# Ranked minibinder variants against a Nostocaceae protein

The target is a restriction endonuclease domain-containing protein from Nostocaceae.

Target sequence: METSKVVTIPNHWTLPKYSLGQRTKQGMIVGVQYCLFENLVVPERDGSWRYAILVSTEDEQVEYISEAGVQLPPEKELRLEIEGEIDFCQRKIENLTQYLEAV

Starting minibinder: SRLARVKRGGLTVDVYNNESLEFGGGDSLAAAFIVDEETSDRIWRRTIKAGILAVLMPPEEKDHYSIIVKKKNLDRLLDIIFSV

Folding the sequences together gives this model.
């Protein structure tokens, strides 16, 4: 009998500080990966989170940045950026809807 | 419970609900597969290059990997996994 399995993070790993889709000064987080350390210099540090960040949407360039290297933008700048993207998407939907109605 | 098992060639991918990670949210699934580390890295980088938002889970056993994606991206992820 197969049971429902929940994907979990092992107890010795810390939770990732940042999330998929979260915007940073470097770009949007498009991947989250736990990387294991090869040696055991610090027993409680058996790995750390690394983030794939889309640094250029035009070039589709991704950089891999450690959790310590992620830089969050000021809340005001983040809000303005998100509101602008929402407005752009709404305009696009409106234009396509009007075009569909004219068909 | 396992939602699906997909086999292609010598590779099997098991699909599960993802209920444990907030940033994976509702409508996300875990694809589990057994490959060596080099192959897992290739799958991971191809997934990110394809523009699929994903989490590579820490392996609980050597060569056992899981990638969490939104349900809408599962088919694209499966195509990547089976292309290696």
């Amino acid at each position: 009998m197969e049971t429902s399995k929940v994907v979990t993070i092992p107890n010795h790993w810390t939770l990732p500080k940042y999330s998929l889709g979260q915007r940073t000064k470097q770009g949007m987080i498009v991947g989250v990966q736990y990387c294991l350390f090869e040696n055991l210099v610090v027993p409680e540090r058996d790995g750390s989170w690394r983030y794939a960040i889309l640094v250029s949407t035009e070039d589709e360039q991704v950089e891999y940045i450690s959790e310590a290297g992620v830089q969050l933008p000021p809340e005001k700048e983040l809000r303005l950026e998100i509101e602008g993207e929402i407005d752009f998407c709404q305009r696009k939907i409106e234009n396509l809807t009007q075009y569909l109605e004219a068909v | 419970s396992r939602l699906a098992r997909v086999k292609r060639g010598g590779l099997t991918v098991d699909v599960y609900n993802n209920e444990s990670l907030e940033f994976g949210g509702g409508d996300s699934l875990a694809a589990a597969f057994i490959v060596d580390e080099e192959t897992s890295d290739r799958i991971w980088r191809r997934t990110i290059k394809a523009g699929i938002l994903a989490v590579l889970m820490p392996p609980e056993e050597k060569d056992h990997y899981s990638i969490i994606v939104k349900k809408k991206n599962l088919d694209r992820l499966l195509d990547i996994i089976f292309s290696v």

All structures and outcomes described here come from computation, not from measurement.

## Binder loops and the pairing strand

In round 1, R2Y/F23R seems to diminish predicted affinity relative to the starting design, which remains the parent. In the parent, binder Arg2 forms a salt bridge with target Glu2, and binder Phe23 rests against target Pro16, Ser19 and Leu20. The variant cannot be placed reliably on the target. Losing the charge pair, or bringing a charge to a largely nonpolar patch, could be responsible.

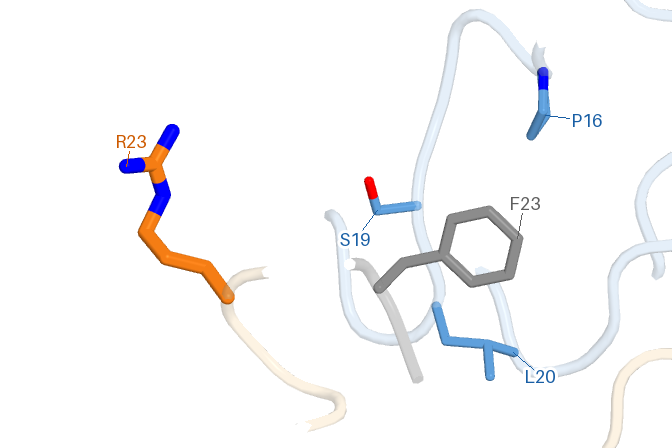
F23R overlaid on the parent's pose, with the old side chain in gray, the new one in orange, and target Pro16, Ser19 and Leu20 in blue. These views use one predicted model apiece and draw its polar contacts as dashes; the discussion ignores those that don't recur across predictions.

In round 2, R45I/V55M probably impairs binding in the model, and the parent stays. Binder Arg45, on helix 1, lies against target Tyr64 near the like-charged target Arg50. Binder Val55, on strand 4, which pairs with a target strand, meets target Leu20 and Val32. Although isoleucine should relieve the repulsion, no dependable complex emerges. The longer methionine may fit poorly, or the arginine's packing may matter.

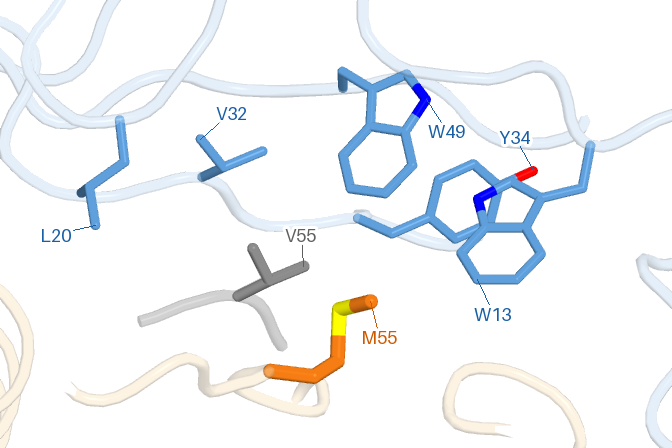
V55M beside target Trp13, Leu20, Val32, Tyr34 and Trp49.

According to the structural model, M57L/P59G in round 3 greatly increases binding to the target, and the variant becomes the parent. Binder Met57 touches target Val7, whereas its replacement, Leu57, sits against target Trp49. Binder Gly59 makes a backbone hydrogen bond to target Arg45, where proline has no stable contact. Binder Tyr16 also reaches target Ser4, and binder Asn18 and Leu21 reach target Val7. Branched leucine may suit the aromatic surface, and removing proline may free the backbone, but the effects cannot be separated.

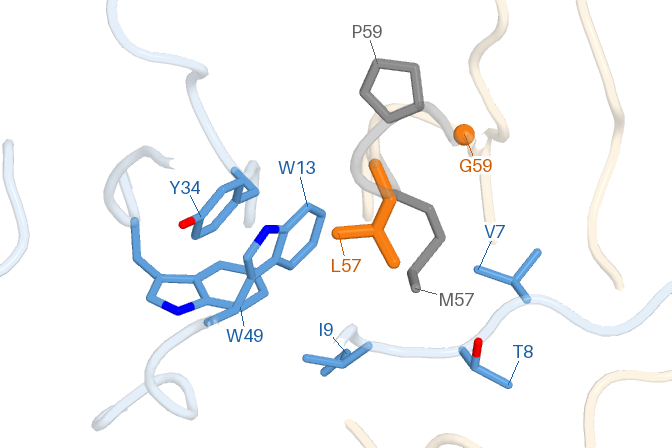
M57L/P59G among target Val7, Ile9, Trp13, Tyr34 and Trp49.

## The helix face and the strand edge

In round 4, the W44T/I48T/E60Q substitution is predicted to reduce affinity for the target sharply, and it is not kept. The parent's Trp44 covers target Gly31, Val32, Gln33, Ala52 and Tyr64, while its Ile48 meets target Val30, Gly31, Ala52 and Val62. Binder Glu60 makes a backbone hydrogen bond to target Arg45. The variant's placement is uncertain, plausibly because small, polar threonines cannot cover this mostly hydrophobic sheet face.

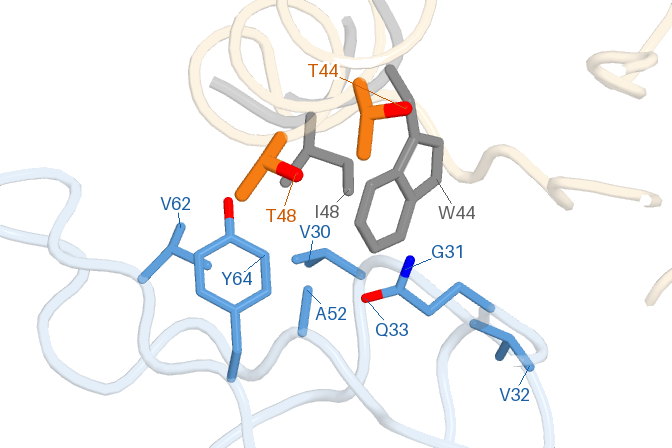
W44T/I48T overlaid on the parent's pose, facing target Val30, Gly31, Val32, Gln33, Ala52, Val62 and Tyr64.

In round 5, A54R/K62W seems to diminish computed affinity severely, so the parent is unchanged. Binder Ala54 pairs backbone to backbone with target Val30 and Val32, while binder Lys62 only grazes target Arg45. The variant has no well-defined binding mode. A long, charged side chain within the paired strand is the likelier obstacle, since those hydrogen bonds require a close approach.

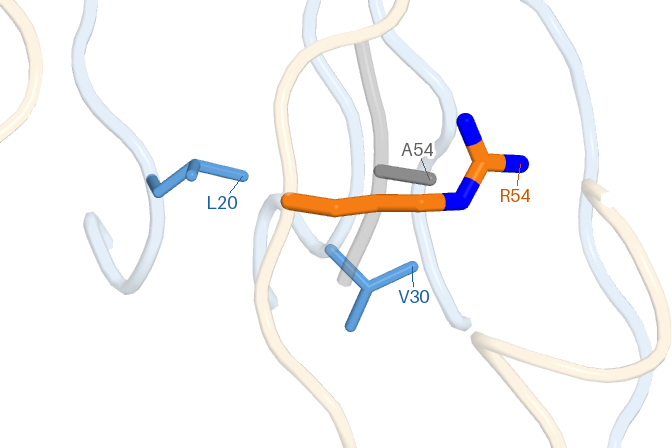
A54R next to target Leu20 and Val30.

## The rim of the interface

In round 6, F23W/F33I probably makes no difference to modelled binding, and the parent is retained. Binder Trp23 touches target Leu20 just as phenylalanine does. Binder Ile33 gives up the contacts of Phe33 with target Lys5 and Val7, and binder Tyr16 and Leu21 leave target Ser4 and Val7, respectively. These contacts with the target's N-terminal loop appear to contribute little.

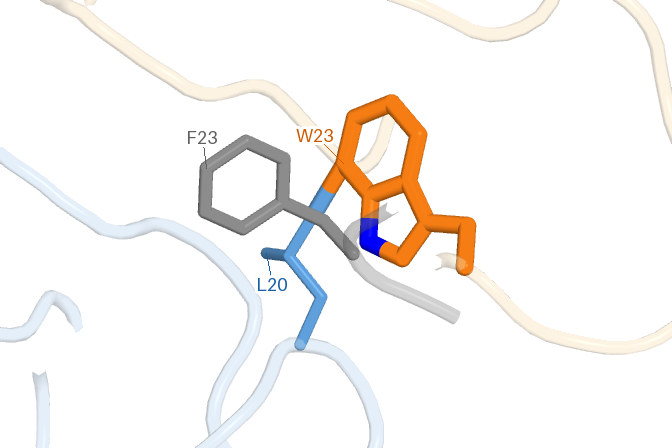
F23W near target Leu20, with the parent binder superimposed on the variant's pose.

According to the structural model, R2E/N17A/K62W in round 7 leaves binding to the target unaffected, and it is not carried forward. Binder position 2 loses its salt bridge to target Glu2, and position 17 its faint contact with target Lys5. Some packing against target Ser4, Val7 and Ile9 also goes, while binder Trp62 settles against target Leu36 and Arg45. Gains and losses may cancel, or all may be minor. The tolerance at binder positions 2 and 62 points toward F23R in round 1 and A54R in round 5 as the damaging swaps.

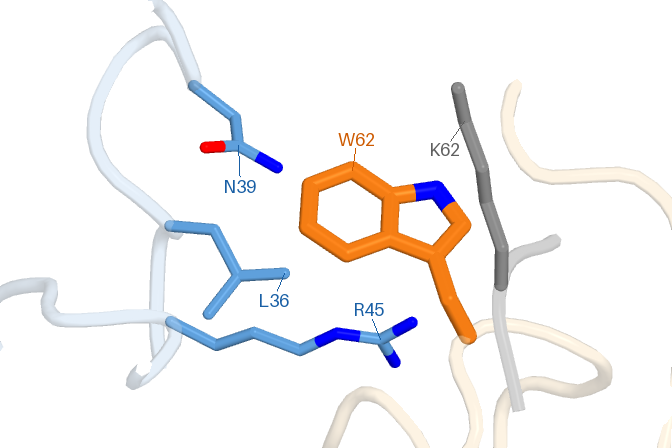
K62W with target Leu36, Asn39 and Arg45.

In round 8, the N17E/L53F substitution is predicted to be neutral with respect to affinity, and the parent stands. Binder Glu17, like asparagine, merely brushes target Lys5. Binder Phe53 keeps leucine's contacts with target Leu20 and Val30 and extends to target Gly21 and Met28. However, binder Leu21 leaves target Ile9 and binder Ile48 leaves target Gly31, which may offset the ring's wider reach.

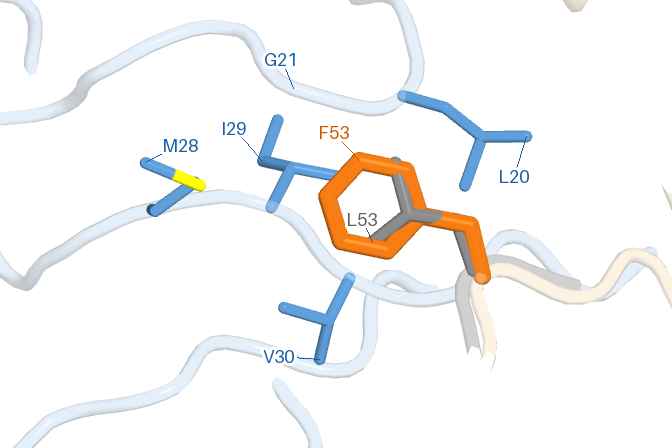
L53F beside target Leu20, Gly21, Met28, Ile29 and Val30.

## Both ends of the pairing strand

In round 9, F23M/L57F/P58L seems to diminish predicted affinity greatly, and it is set aside. In the parent, binder Phe23 contacts target Leu20, binder Leu57 contacts target Trp49, and binder Pro58 nestles among target Trp13, Tyr34 and Leu36. No reliable arrangement is found for the variant. Proline's compact, rigid ring may be hard to replace, and phenylalanine may crowd the neighbouring position, but neither change is tested alone.

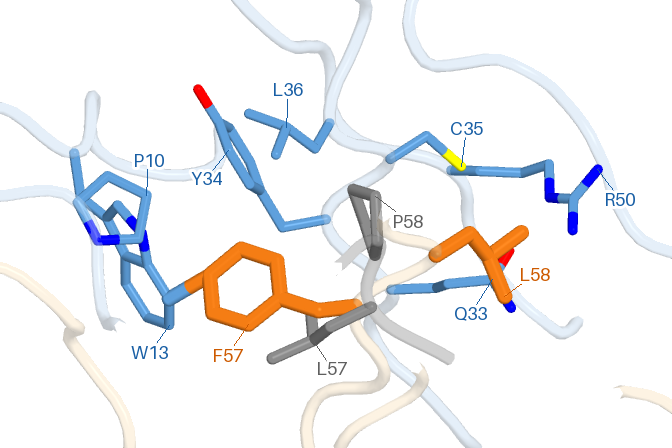
L57F/P58L among target Pro10, Trp13, Gln33, Tyr34, Cys35, Leu36 and Arg50.

In round 10, D41L/R45Y/L53W probably impairs modelled binding severely, leaving the parent in place. The parent's Asp41 skims target Gln33, its Arg45 lies on target Tyr64, and its Leu53 meets target Leu20 and Val30. The variant's contacts are too uncertain to interpret. Tryptophan may exceed the room that accommodates phenylalanine at binder position 53, although the helix swaps could equally be responsible.

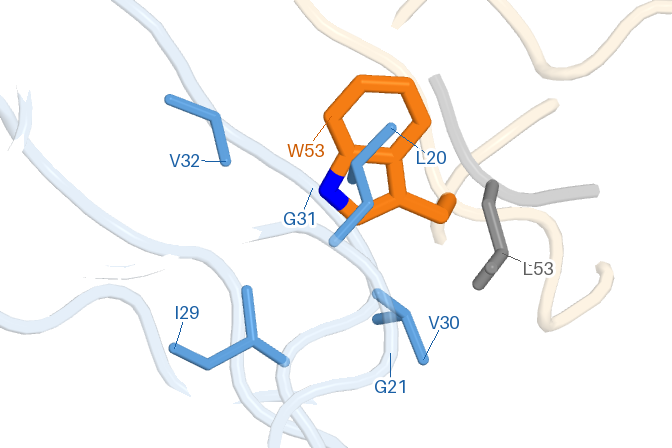
L53W overlaid on the parent's pose, near target Leu20, Gly21 and Ile29 through Val32.

According to the structural model, F33V/L53M/L57Y in round 11 decreases binding to the target, and it is not adopted. Binder Met53 adds target Gly21 and Met28 to leucine's contacts, and binder Tyr57 reaches target Trp13 as well as Trp49. The binder shifts, and its Asp41 gains a hydrogen bond to target Gln33 and a salt bridge to target Arg50. Meanwhile, binder Val33, Tyr16 and Asn18 lose packing along target Ser4, Lys5 and Val7. The bulkier tyrosine may displace the binder in a way that the new contacts do not repay.

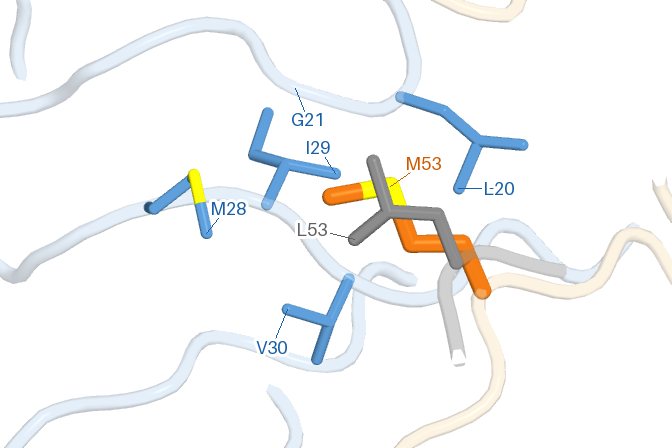
L53M with target Leu20, Gly21, Met28, Ile29 and Val30.

In round 12, the D41N/P58Y substitution is expected to reduce affinity for the target by a wide margin, and the parent stays. Binder Asn41 loses aspartate's slight contact with target Gln33. Binder Tyr58 keeps target Tyr34 and Leu36 but exchanges target Trp13 for Cys35, and packing along the target's N-terminal loop rearranges. Together with round 9, this suggests that the fit of proline against target Trp13 matters.

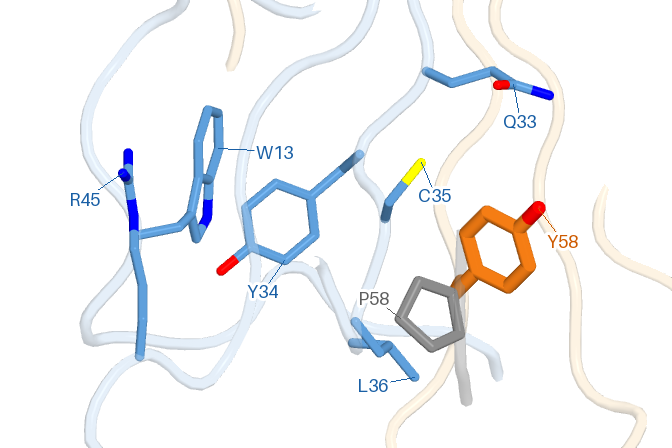
P58Y among target Trp13, Gln33, Tyr34, Cys35, Leu36 and Arg45.

## The target sheet and its flanking loops

In round 13, N18I/K49L/G59Q seems to leave computed affinity intact, and the parent is kept. Binder Ile18 retains the contact with target Val7, and binder Leu49 lies against target Glu60 and Val62, which lysine hardly reaches. Binder Leu21 leaves target Val7 and Ile9, and binder Trp44 leaves target Val32. Binder Gln59 preserves the backbone hydrogen bond to target Arg45, so that bond does not appear to require glycine.

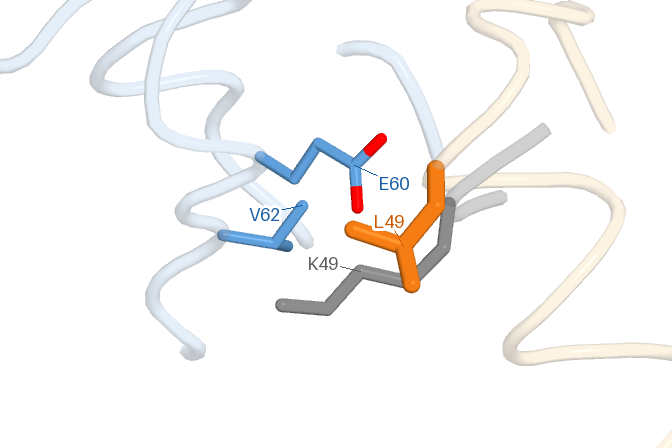
K49L facing target Glu60 and Val62.

In round 14, L53D/L56M/E61Q probably improves binding in the model, and this variant becomes the parent. Each swapped residue keeps its partners. Binder Asp53 meets target Leu20 and Val30, and binder Gln61 grazes target Arg45. Binder Met56 lies on target Gln33 and pairs through its backbone with target Val32 and Tyr34. Elsewhere, binder Trp44 gains a hydrogen bond to target Gln33, binder Tyr16 moves from target Ser4 and Lys5 to Val6, and binder Leu21 leaves target Val7. These small changes offer no clear explanation.

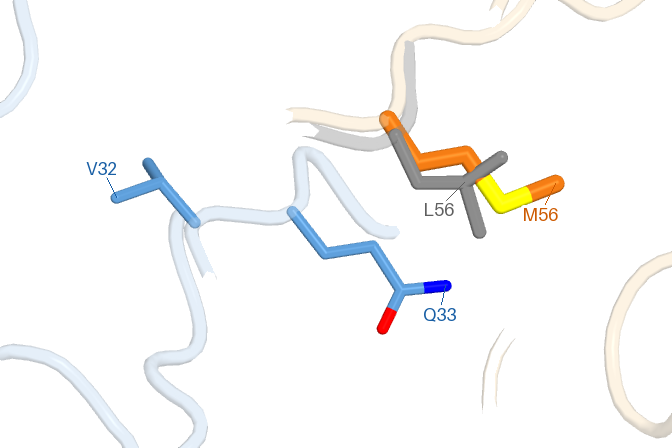
L56M alongside target Val32 and Gln33.

According to the structural model, W44T/R45Y/L57M in round 15 strongly decreases binding to the target, and it is dropped. The parent's Trp44 spans target Gly31 to Gln33 and hydrogen-bonds to the latter, while its Arg45 and Leu57 meet target Tyr64 and Trp49, respectively. The variant cannot be positioned with confidence. As in round 4, losing the broad indole ring is a plausible cause, although R45Y and the return to methionine may contribute.

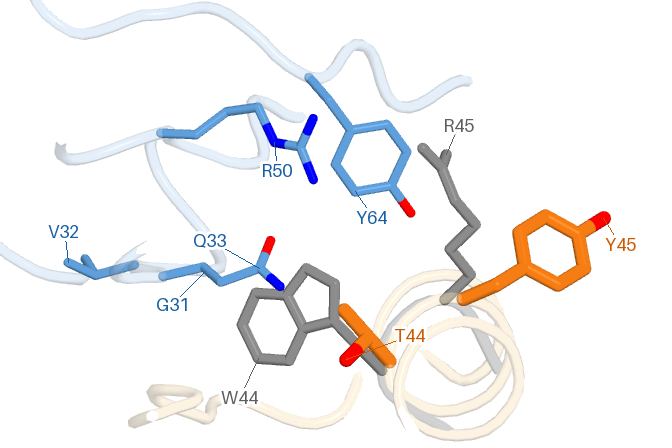
W44T/R45Y overlaid on the parent's pose, with target Gly31, Val32, Gln33, Arg50 and Tyr64.

In round 16, the M56L/Q61E substitution is predicted to be neutral with respect to affinity, so the parent remains. Binder Leu56 keeps methionine's strand pairing and contact with target Gln33, and binder Glu61 still only brushes target Arg45. The hydrogen bond to target Gln33 passes from binder Trp44 to Asp41, and the tryptophan regains target Ala52 and Tyr64. Because this variant retains only L53D from round 14, that swap likely carries the earlier gain. The contacts do not explain why aspartate suits such nonpolar neighbours.

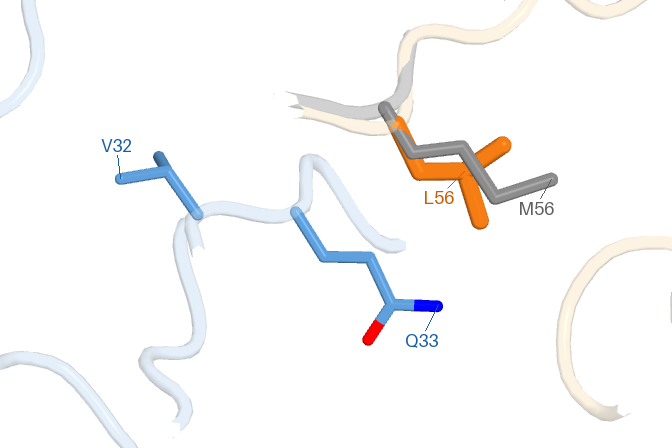
M56L alongside target Val32 and Gln33.

## The whole interface

The round 14 variant ranks highest, with predicted binding far better than that of the starting design. It carries L53D/L56M/M57L/P59G/E61Q and forms a confidently modelled interface.

Final minibinder: SRLARVKRGGLTVDVYNNESLEFGGGDSLAAAFIVDEETSDRIWRRTIKAGIDAVMLPGEQKDHYSIIVKKKNLDRLLDIIFSV

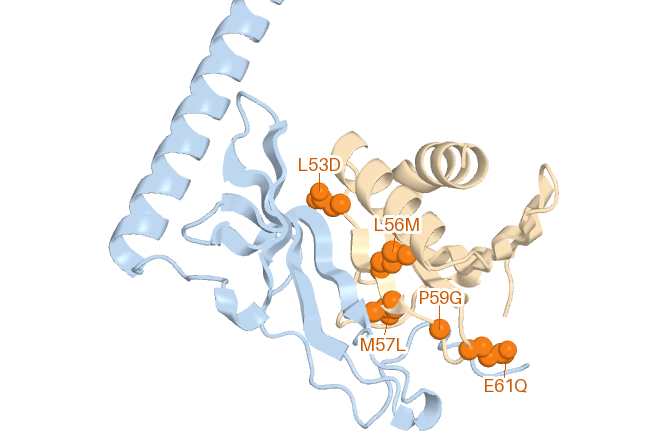
The final complex, with the target in pale blue, the binder in pale orange, and side chains that differ from the start as orange spheres.

The predictions favor a binder strand whose positions 54 and 56 pair through the backbone with target Val30, Val32 and Tyr34. Along that strand they favor small Ala54, compact Val55, leucine or methionine at 56, Leu57 against target Trp49, and Pro58 against target Trp13, Tyr34 and Leu36. At binder position 59, either glycine or glutamine allows a backbone hydrogen bond to target Arg45. Aspartate appears preferable at binder position 53, where larger hydrophobic residues bring no evident benefit.

On the binder helix, the predictions favor large hydrophobic side chains, Trp44 and Ile48, over the target sheet. They also support keeping binder Arg45 on target Tyr64 despite the nearby positive charge. Binder rim positions 2, 17, 18, 49 and 62 are more permissive. The changes to avoid, all inferred from combined swaps, are threonine at binder positions 44 and 48, arginine at 23 or 54, aromatic residues at 57, and bulky replacements for Pro58.